# Reading the interface between a minibinder and a viral macro domain

The target is a macro domain-containing protein from a viral metagenome, and the starting design is a 77-residue, three-helix minibinder.

Target sequence: MEEIFGDIWEHHKASRWVVITTNGEVRNDGACVMGRGVAKQAATKFPKLAYELGNKIASAGNNVYVFDDLKLITLPVKHHWKDKADLSLIERSLQQLVAWADTPPRKHGKFYIVRAGVGNGKLDWEKDVKPLFERYLDDRFVVVQN

Starting design: MSRLAREERADEEAAAADVRRKIARLRRDGSPRARREIEILQRLLRAIERYLRDPGSMSEDEADELFSRVDYLLATI

Here is the predicted structure of the unmutated complex.
Amino acid sequence: MEEIFGDIWEHHKASRWVVITTNGEVRNDGACVMGRGVAKQAATKFPKLAYELGNKIASAGNNVYVFDDLKLITLPVKHHWKDKADLSLIERSLQQLVAWADTPPRKHGKFYIVRAGVGNGKLDWEKDVKPLFERYLDDRFVVVQN
Amino acid sequence: MSRLAREERADEEAAAADVRRKIARLRRDGSPRARREIEILQRLLRAIERYLRDPGSMSEDEADELFSRVDYLLATI
């Protein structure tokens, strides 16, 4: 697992798979809450995304979801936007992500992912989250930080 | 300031503008419910404005919660 500095949206412009972090709360109008950071940026860039994600959460739960046409993956780290990031949820999300990435042709892919739970979940990257990422993610995954 | 940081700042400023527009619409309503909703939104707007003047005035987690609450409430109110 490589860690780099940069703008994750530059990788997206280069037609690379991007993984962003999300929560599981759906607004009264059906959209997933996308308040700040990379989640908000994704919702701004793709105006239907929050509504599509909200529908998937409402029908199938707070899971990893893949948006093939956008080359975008949503990885839940919170049950609700008011909650702390939840390490058990992050672990389950990583398991779901890897299961998807292990399907052909994804076995030879490259995926760019933000740090989970840092800055918006009260978790420490080095102590709490990075060991979990290293347990599940291999060298197909590149962690991008600002 | 990086392009990513400028985009984030622009999103945060847009959130403040959305709250101001919602308050203006609620003022035209005038009902007791609308007055209560304005009070809630005014507290959020003051917090946003404090953050925009001084991002160090709250932690990153506090800012994330603030803007998520705004996103939620603008769709609810």

The binder's third helix lies across target loops bearing Arg27, Val33, Arg36, Trp81 and Asn120. Its first helix reaches target Asp7, Glu10, Arg36, Lys40 and Lys45, while its second offers Tyr51 to Arg36.

All structures and binding effects here are computed and would need testing in the laboratory. Each design is compared with the template, meaning the best design so far.

## 1. T76N

Problem: Binder Thr76, at the end of helix 3, only grazes target Asn28. Classify T76N as likely to enhance, reduce or preserve affinity.

Solution: It is predicted to enhance affinity. Asn76 rests against Asn28 and hydrogen-bonds to its backbone, probably because an amide reaches farther than threonine's hydroxyl. This design becomes the template.

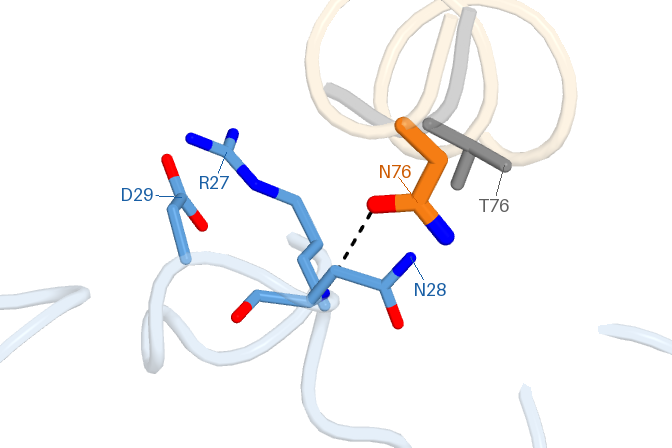
T76N beside target Arg27, Asn28 and Asp29, with the old side chain gray, the new one orange and the target's residues blue. Each close-up shows one of several predicted models, with close polar atoms joined by dashes; the discussion ignores those that don't recur across predictions.

## 2. F67D

Problem: Binder Phe67, in helix 3, lies against target Arg36. Is the binder worse than the template after F67D?

Solution: Yes, it is predicted to bind far worse, and no reliable pose emerges. Aspartate could pair with arginine, but that apparently cannot replace the ring's broad nonpolar surface.

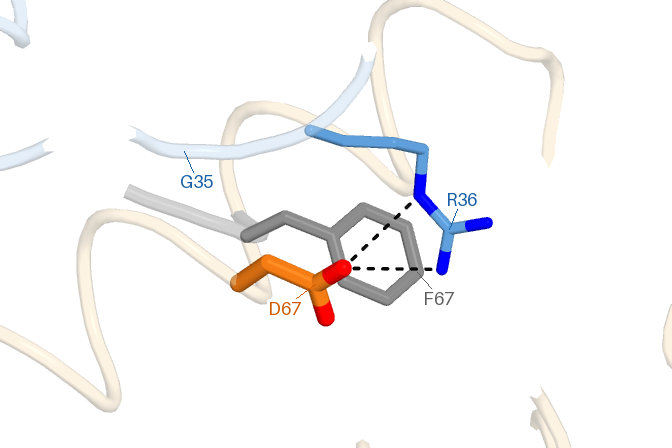
F67D with target Gly35 and Arg36.

## 3. L4A, E60D and F67L

Problem: Binder Leu4, in helix 1, touches target Asp7 and Asn146. In helix 3, Glu60 forms a salt bridge with target Arg36, which Phe67 also touches. Can I order L4A, E60D and F67L together without worrying about binding?

Solution: No, predicted binding drops sharply, leaving the pose uncertain. Each mutation shrinks a contacting side chain, two of them beside Arg36, but their effects cannot be separated.

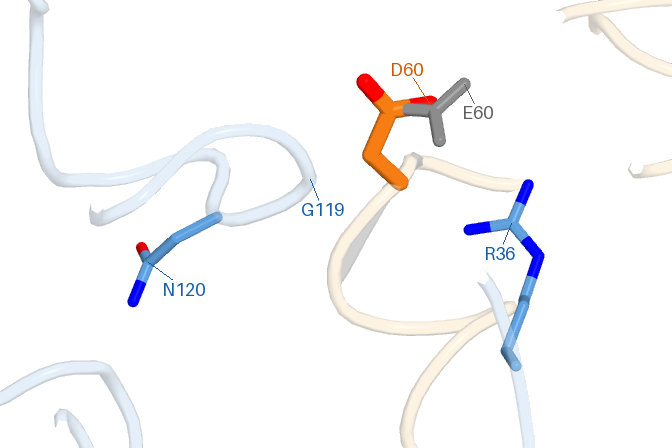
E60D near target Arg36, Gly119 and Asn120, with the variant laid onto the template's pose.

## 4. F67H

Problem: Histidine puts a different ring where binder Phe67 meets target Arg36. True or false: F67H weakens binding.

Solution: True, modelled binding is much weaker, with no dependable pose. A ring alone seems insufficient, since histidine is smaller and more polar than phenylalanine.

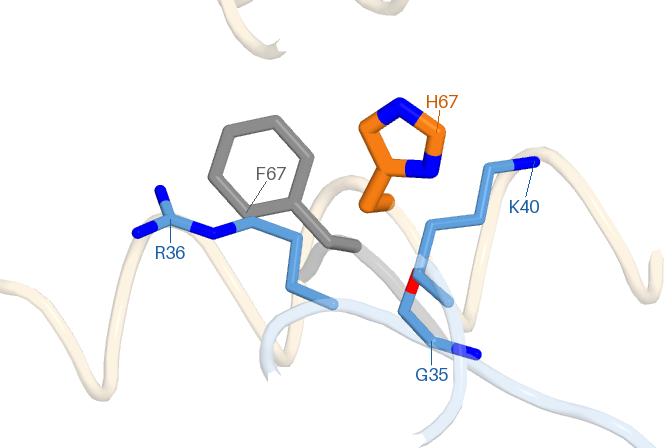
F67H with target Gly35, Arg36 and Lys40.

## 5. A63W

Problem: Binder Ala63, in helix 3, sets its methyl group against target Arg36. Is A63W deleterious to binding?

Solution: Yes, severely so in the prediction, which cannot place the binder with confidence. Tryptophan can stack on arginine, but here it probably crowds the binder side chains already surrounding Arg36.

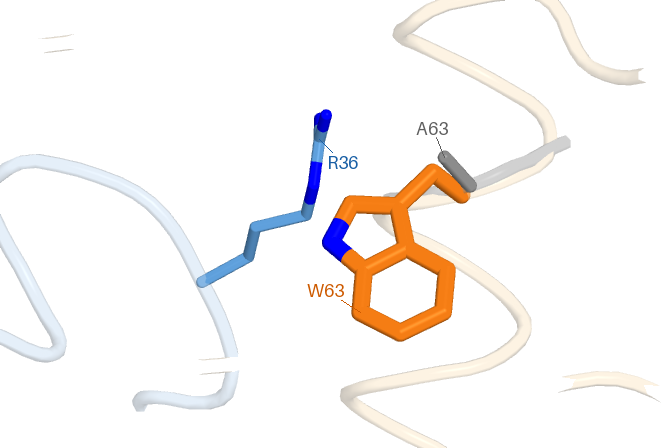
A63W beside target Arg36, with the variant laid onto the template's pose.

## 6. E12A, R27K and N76G

Problem: In helix 1, binder Glu12 forms a salt bridge with target Arg36, while the binder's own Arg27 makes no lasting target contact. Binder Asn76 hydrogen-bonds to target Asn28. Do E12A, R27K and N76G together improve complementarity?

Solution: No, predicted binding worsens. Ala12 and Lys27 make no steady contact, and Gly76 trades Asn28 for a backbone hydrogen bond to target Asp29. Binder Asp61 also releases target Asn120 and Gly121. The missing salt bridge and amide are plausible causes, though neither is isolated.

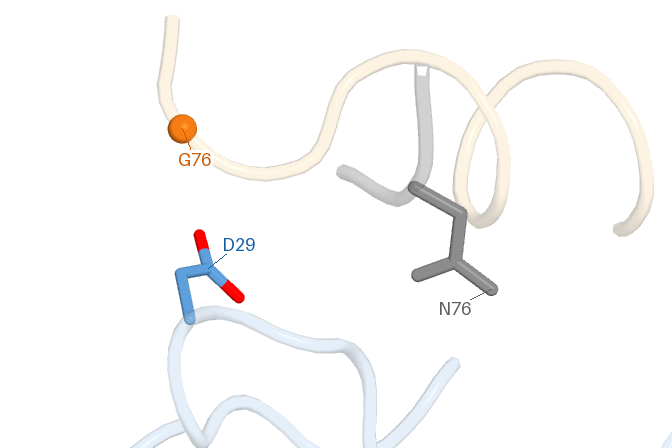
N76G beside target Asp29, with the old binder laid onto the new pose.

## 7. L4K

Problem: Binder Leu4 nestles against target Asp7 and Asn146. Would you class L4K as affinity-enhancing, affinity-reducing or neutral?

Solution: It is computed to reduce affinity. Lys4 keeps both neighbors and adds a hydrogen bond to Asn146, but binder Arg3 loses its salt bridge to Asp7, and Ala63 leaves target Arg36. A charged residue here may disturb how the binder sits.

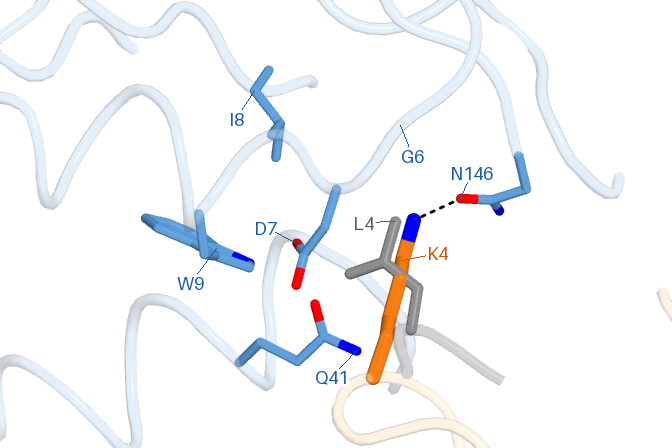
L4K among target Gly6, Asp7, Ile8, Trp9, Gln41 and Asn146.

## 8. E7P

Problem: Binder Glu7, in helix 1, only brushes target Trp9, Gln41 and Lys45 in the template. Does E7P make a worse binder?

Solution: Yes, it is expected to bind worse. Pro7 makes no stable contact, and binder Arg3 loses its salt bridges to target Asp7 and Glu10. Proline lacks the backbone NH that a helix needs, so it probably distorts this stretch.

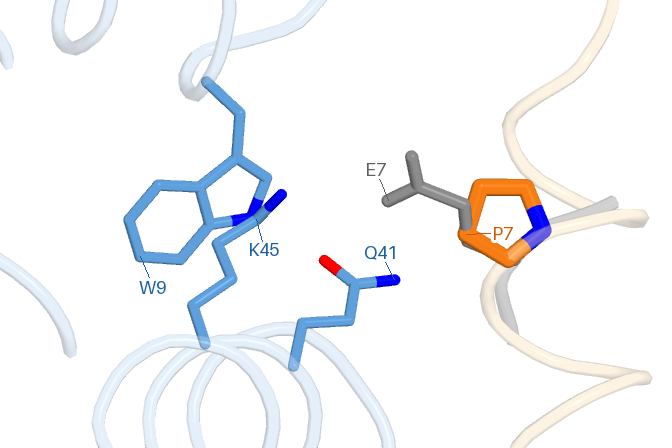
E7P with target Trp9, Gln41 and Lys45.

## 9. R69M

Problem: Binder Arg69, in helix 3, leans on target Trp81. Can I order R69M without fear of losing binding?

Solution: No, binding is predicted to drop. Met69 still touches Trp81, while binder Asp61 and Asp71 lose contact with target Gly121 and Gly35, respectively. The local contacts do not explain the loss, though arginine's charge may suit the tryptophan ring.

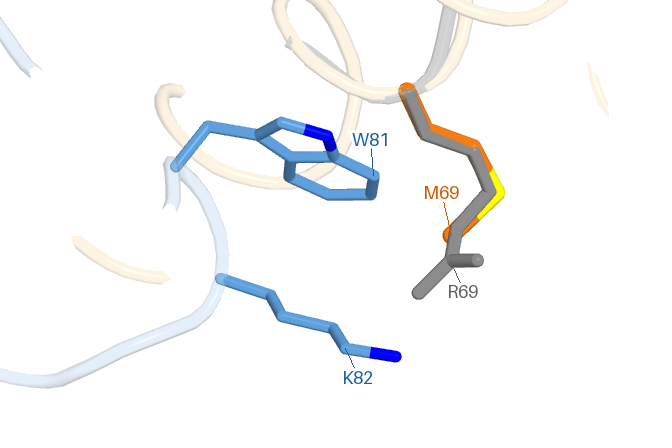
R69M beside target Trp81 and Lys82.

## 10. D71Q

Problem: Binder Asp71, in helix 3, forms a salt bridge with target Arg27, hydrogen-bonds to the Met34 backbone and touches Val33 and Gly35. True or false: D71Q makes a weaker binder.

Solution: True, it is predicted to be far weaker, without a trustworthy pose. Glutamine is longer and neutral, so it forfeits the salt bridge and probably fits poorly against the loop backbone.

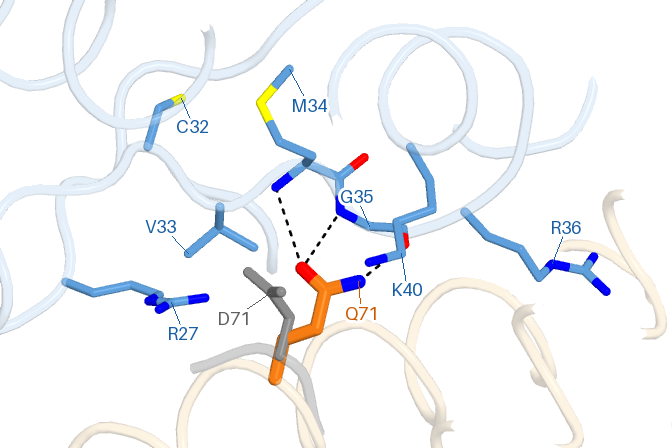
D71Q among target Arg27, Cys32, Val33, Met34, Gly35, Arg36 and Lys40.

## 11. A5M, D64V and Y72M

Problem: Binder Ala5, in helix 1, has no regular target partner. In helix 3, Asp64 pairs with target Arg36, and Tyr72 covers target Glu25, Val33 and Trp81. Are A5M, D64V and Y72M jointly deleterious?

Solution: Yes, the predicted loss is large and the pose unresolved. Removing a charge and an aromatic surface could each hurt, and valine is a poor helix former, but no single mutation can be blamed.

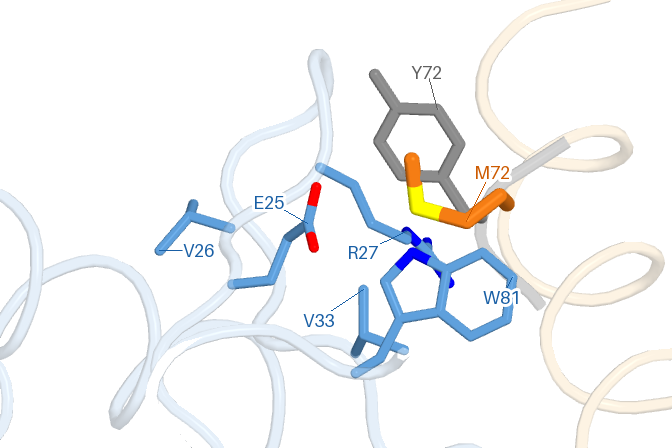
Y72M with target Glu25, Val26, Arg27, Val33 and Trp81.

## 12. A75S

Problem: Binder Ala75, late in helix 3, sits against target Arg27. Does A75S improve complementarity?

Solution: No, modelled binding worsens. Ser75 keeps the contact and adds a hydrogen bond to Arg27, yet binder Ala63 and Asp71 slip off target Arg36 and Gly35, respectively. The new bond may not repay the cost of taking a hydroxyl out of water or of losing helix-favoring alanine.

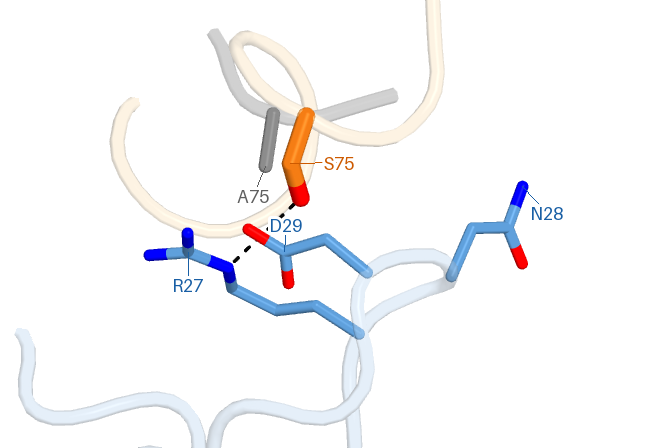
A75S beside target Arg27, Asn28 and Asp29.

## 13. L4E

Problem: Binder Leu4 offers a nonpolar surface to target Asp7 and Asn146. Classify L4E as enhancing, reducing or neutral for affinity.

Solution: The prediction is reduced affinity. Glu4 loses that packing and puts a negative charge near Asp7. Repulsion may contribute, but lysine also fares worse, suggesting that leucine's uncharged bulk is what suits this spot.

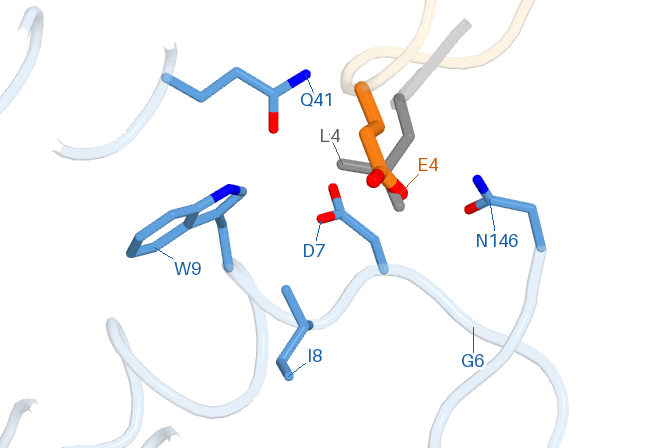
L4E among target Gly6, Asp7, Ile8, Trp9, Gln41 and Asn146.

## 14. R3M

Problem: Binder Arg3, early in helix 1, forms salt bridges with target Asp7 and Glu10 and lies near the like-charged Lys13. Is the binder worse after R3M?

Solution: No, it is predicted to bind about the same. Met3 merely skims Asp7. These peripheral salt bridges may be worth little, or relief from Lys13 may offset their loss. The template keeps Arg3.

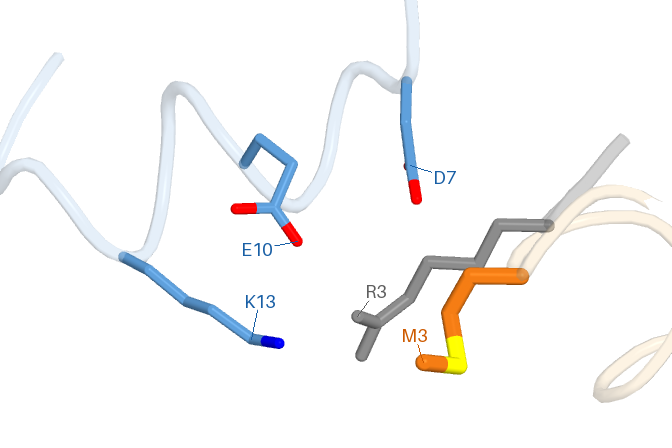
R3M with target Asp7, Glu10 and Lys13.

## 15. E7L, I38V and D61E

Problem: Binder Glu7 makes only glancing contacts, and Ile38, in helix 2, has no steady ones. Asp61, in helix 3, pairs with target Lys84, touches Asn120 and hydrogen-bonds to the Gly121 backbone. Can I order E7L, I38V and D61E together without risking binding?

Solution: Yes, binding is predicted to improve. Leu7 settles on target Gln41, Val38 stays off the interface, and Glu61 pairs with target Lys78 while touching Gly119 and Asn120. Leucine's packing and glutamate's reach could both help, though credit belongs to the set. All three enter the template.

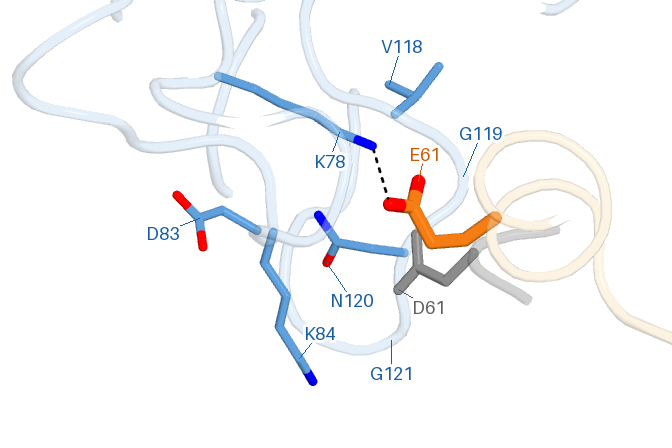
D61E among target Lys78, Asp83, Lys84, Val118, Gly119, Asn120 and Gly121.

## 16. D11N

Problem: Binder Asp11, in helix 1, rests on target Lys40. True or false: D11N weakens binding.

Solution: False; computed binding barely shifts. Asn11 still touches Lys40 and gains a hydrogen bond to target Thr44, while binder Arg3 loses its bridge to target Asp7. The charge at position 11 appears dispensable, but the template stays unchanged.

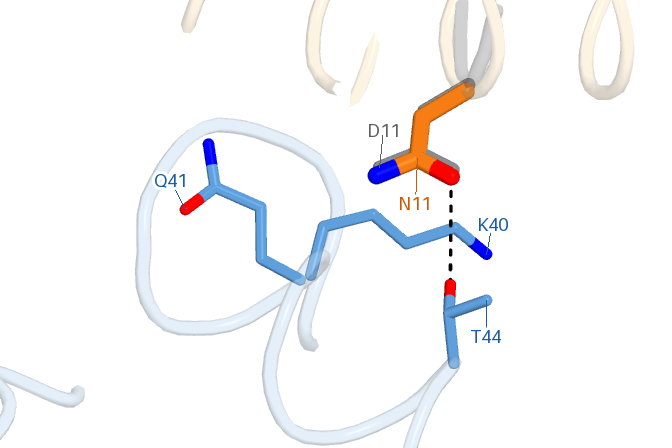
D11N with target Lys40, Gln41 and Thr44.

## 17. S68D

Problem: Binder Ser68, midway along helix 3, touches target Trp81. Is S68D deleterious to binding?

Solution: No, it is predicted to be advantageous. Asp68 keeps Trp81, reaches target Val33, hydrogen-bonds to the Gly35 backbone and forms a salt bridge with Lys78. The carboxylate seems to span polar partners beyond serine's reach. S68D joins the template.

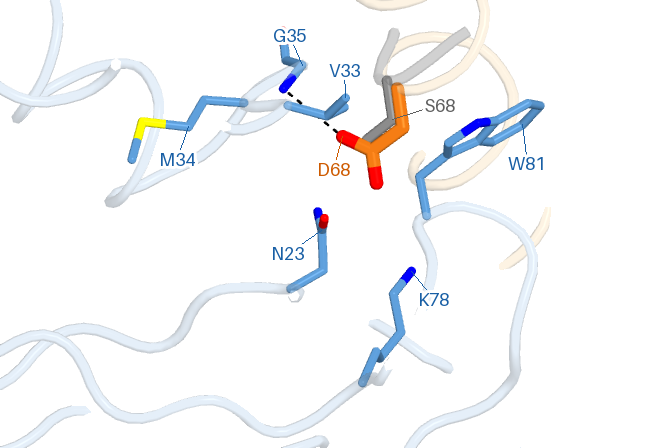
S68D among target Asn23, Val33, Met34, Gly35, Lys78 and Trp81.

## 18. E8S

Problem: Binder Glu8, in helix 1, lies along target Arg36 and forms a salt bridge with it. Does E8S improve complementarity?

Solution: No, predicted binding is far worse. Ser8 scarcely reaches target Arg36 or Gln41. Although other acidic residues surround Arg36, they apparently cannot replace this glutamate's length and charge.

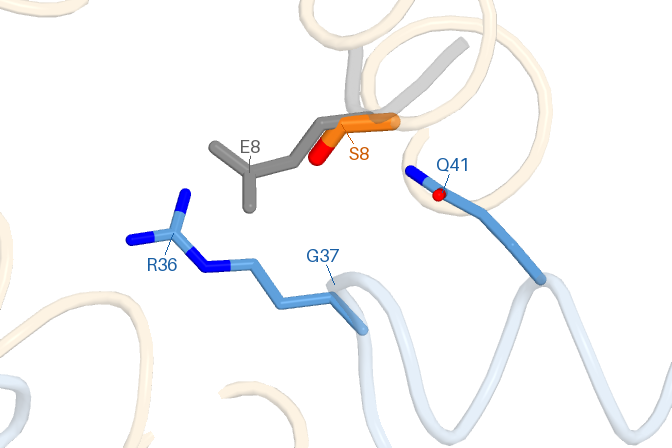
E8S with target Arg36, Gly37 and Gln41.

## The final design and what the target wants

Design 17 is the best overall, carrying E7L, I38V, D61E, S68D and T76N. It is predicted to bind far better than the start, with a confidently modelled interface.

Final design: MSRLARLERADEEAAAADVRRKIARLRRDGSPRARREVEILQRLLRAIERYLRDPGSMSEEEADELFDRVDYLLANI

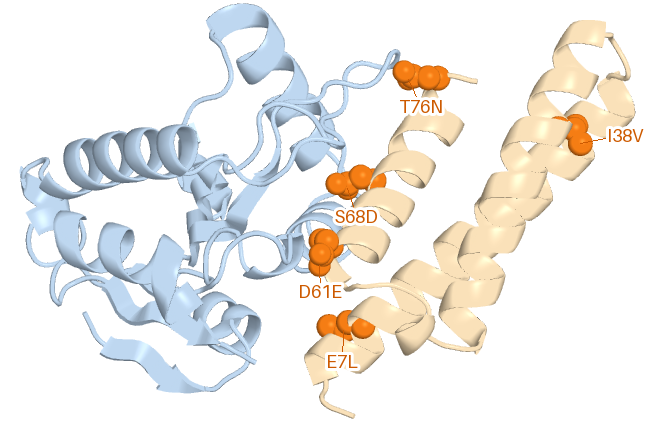
The whole final complex, with the target pale blue, the binder pale orange and side chains that differ from the start as orange spheres.

The predictions favor enclosing target Arg36 with both charge and nonpolar surface. On the binder, that means a long acidic side chain at 8, phenylalanine at 67 and a small residue at 63. Glu12, Glu60, Asp64 and Tyr51 complete this site, though none is tested alone.

Along helix 3, they favor aspartates at 68 and 71, which pair with target Lys78 and Arg27 and hydrogen-bond to the backbone at Gly35 and Met34. They also favor Arg69 against target Trp81, Ala75 against Arg27 and Asn76 at the Asn28 backbone. Tyr72 covers target Val33 and Trp81, but its individual worth is unresolved.

In helix 1, leucine is preferred at 4, while positions 3 and 11 tolerate the uncharged replacements tried. Leu7 and Glu61 are supported only as a set with Val38.

The predictions argue against proline at 7, either charge at 4, great bulk at 63, polar replacements at 67 and loss of the charge at 8 or 71. As L4K and A75S show, an extra hydrogen bond need not improve predicted binding.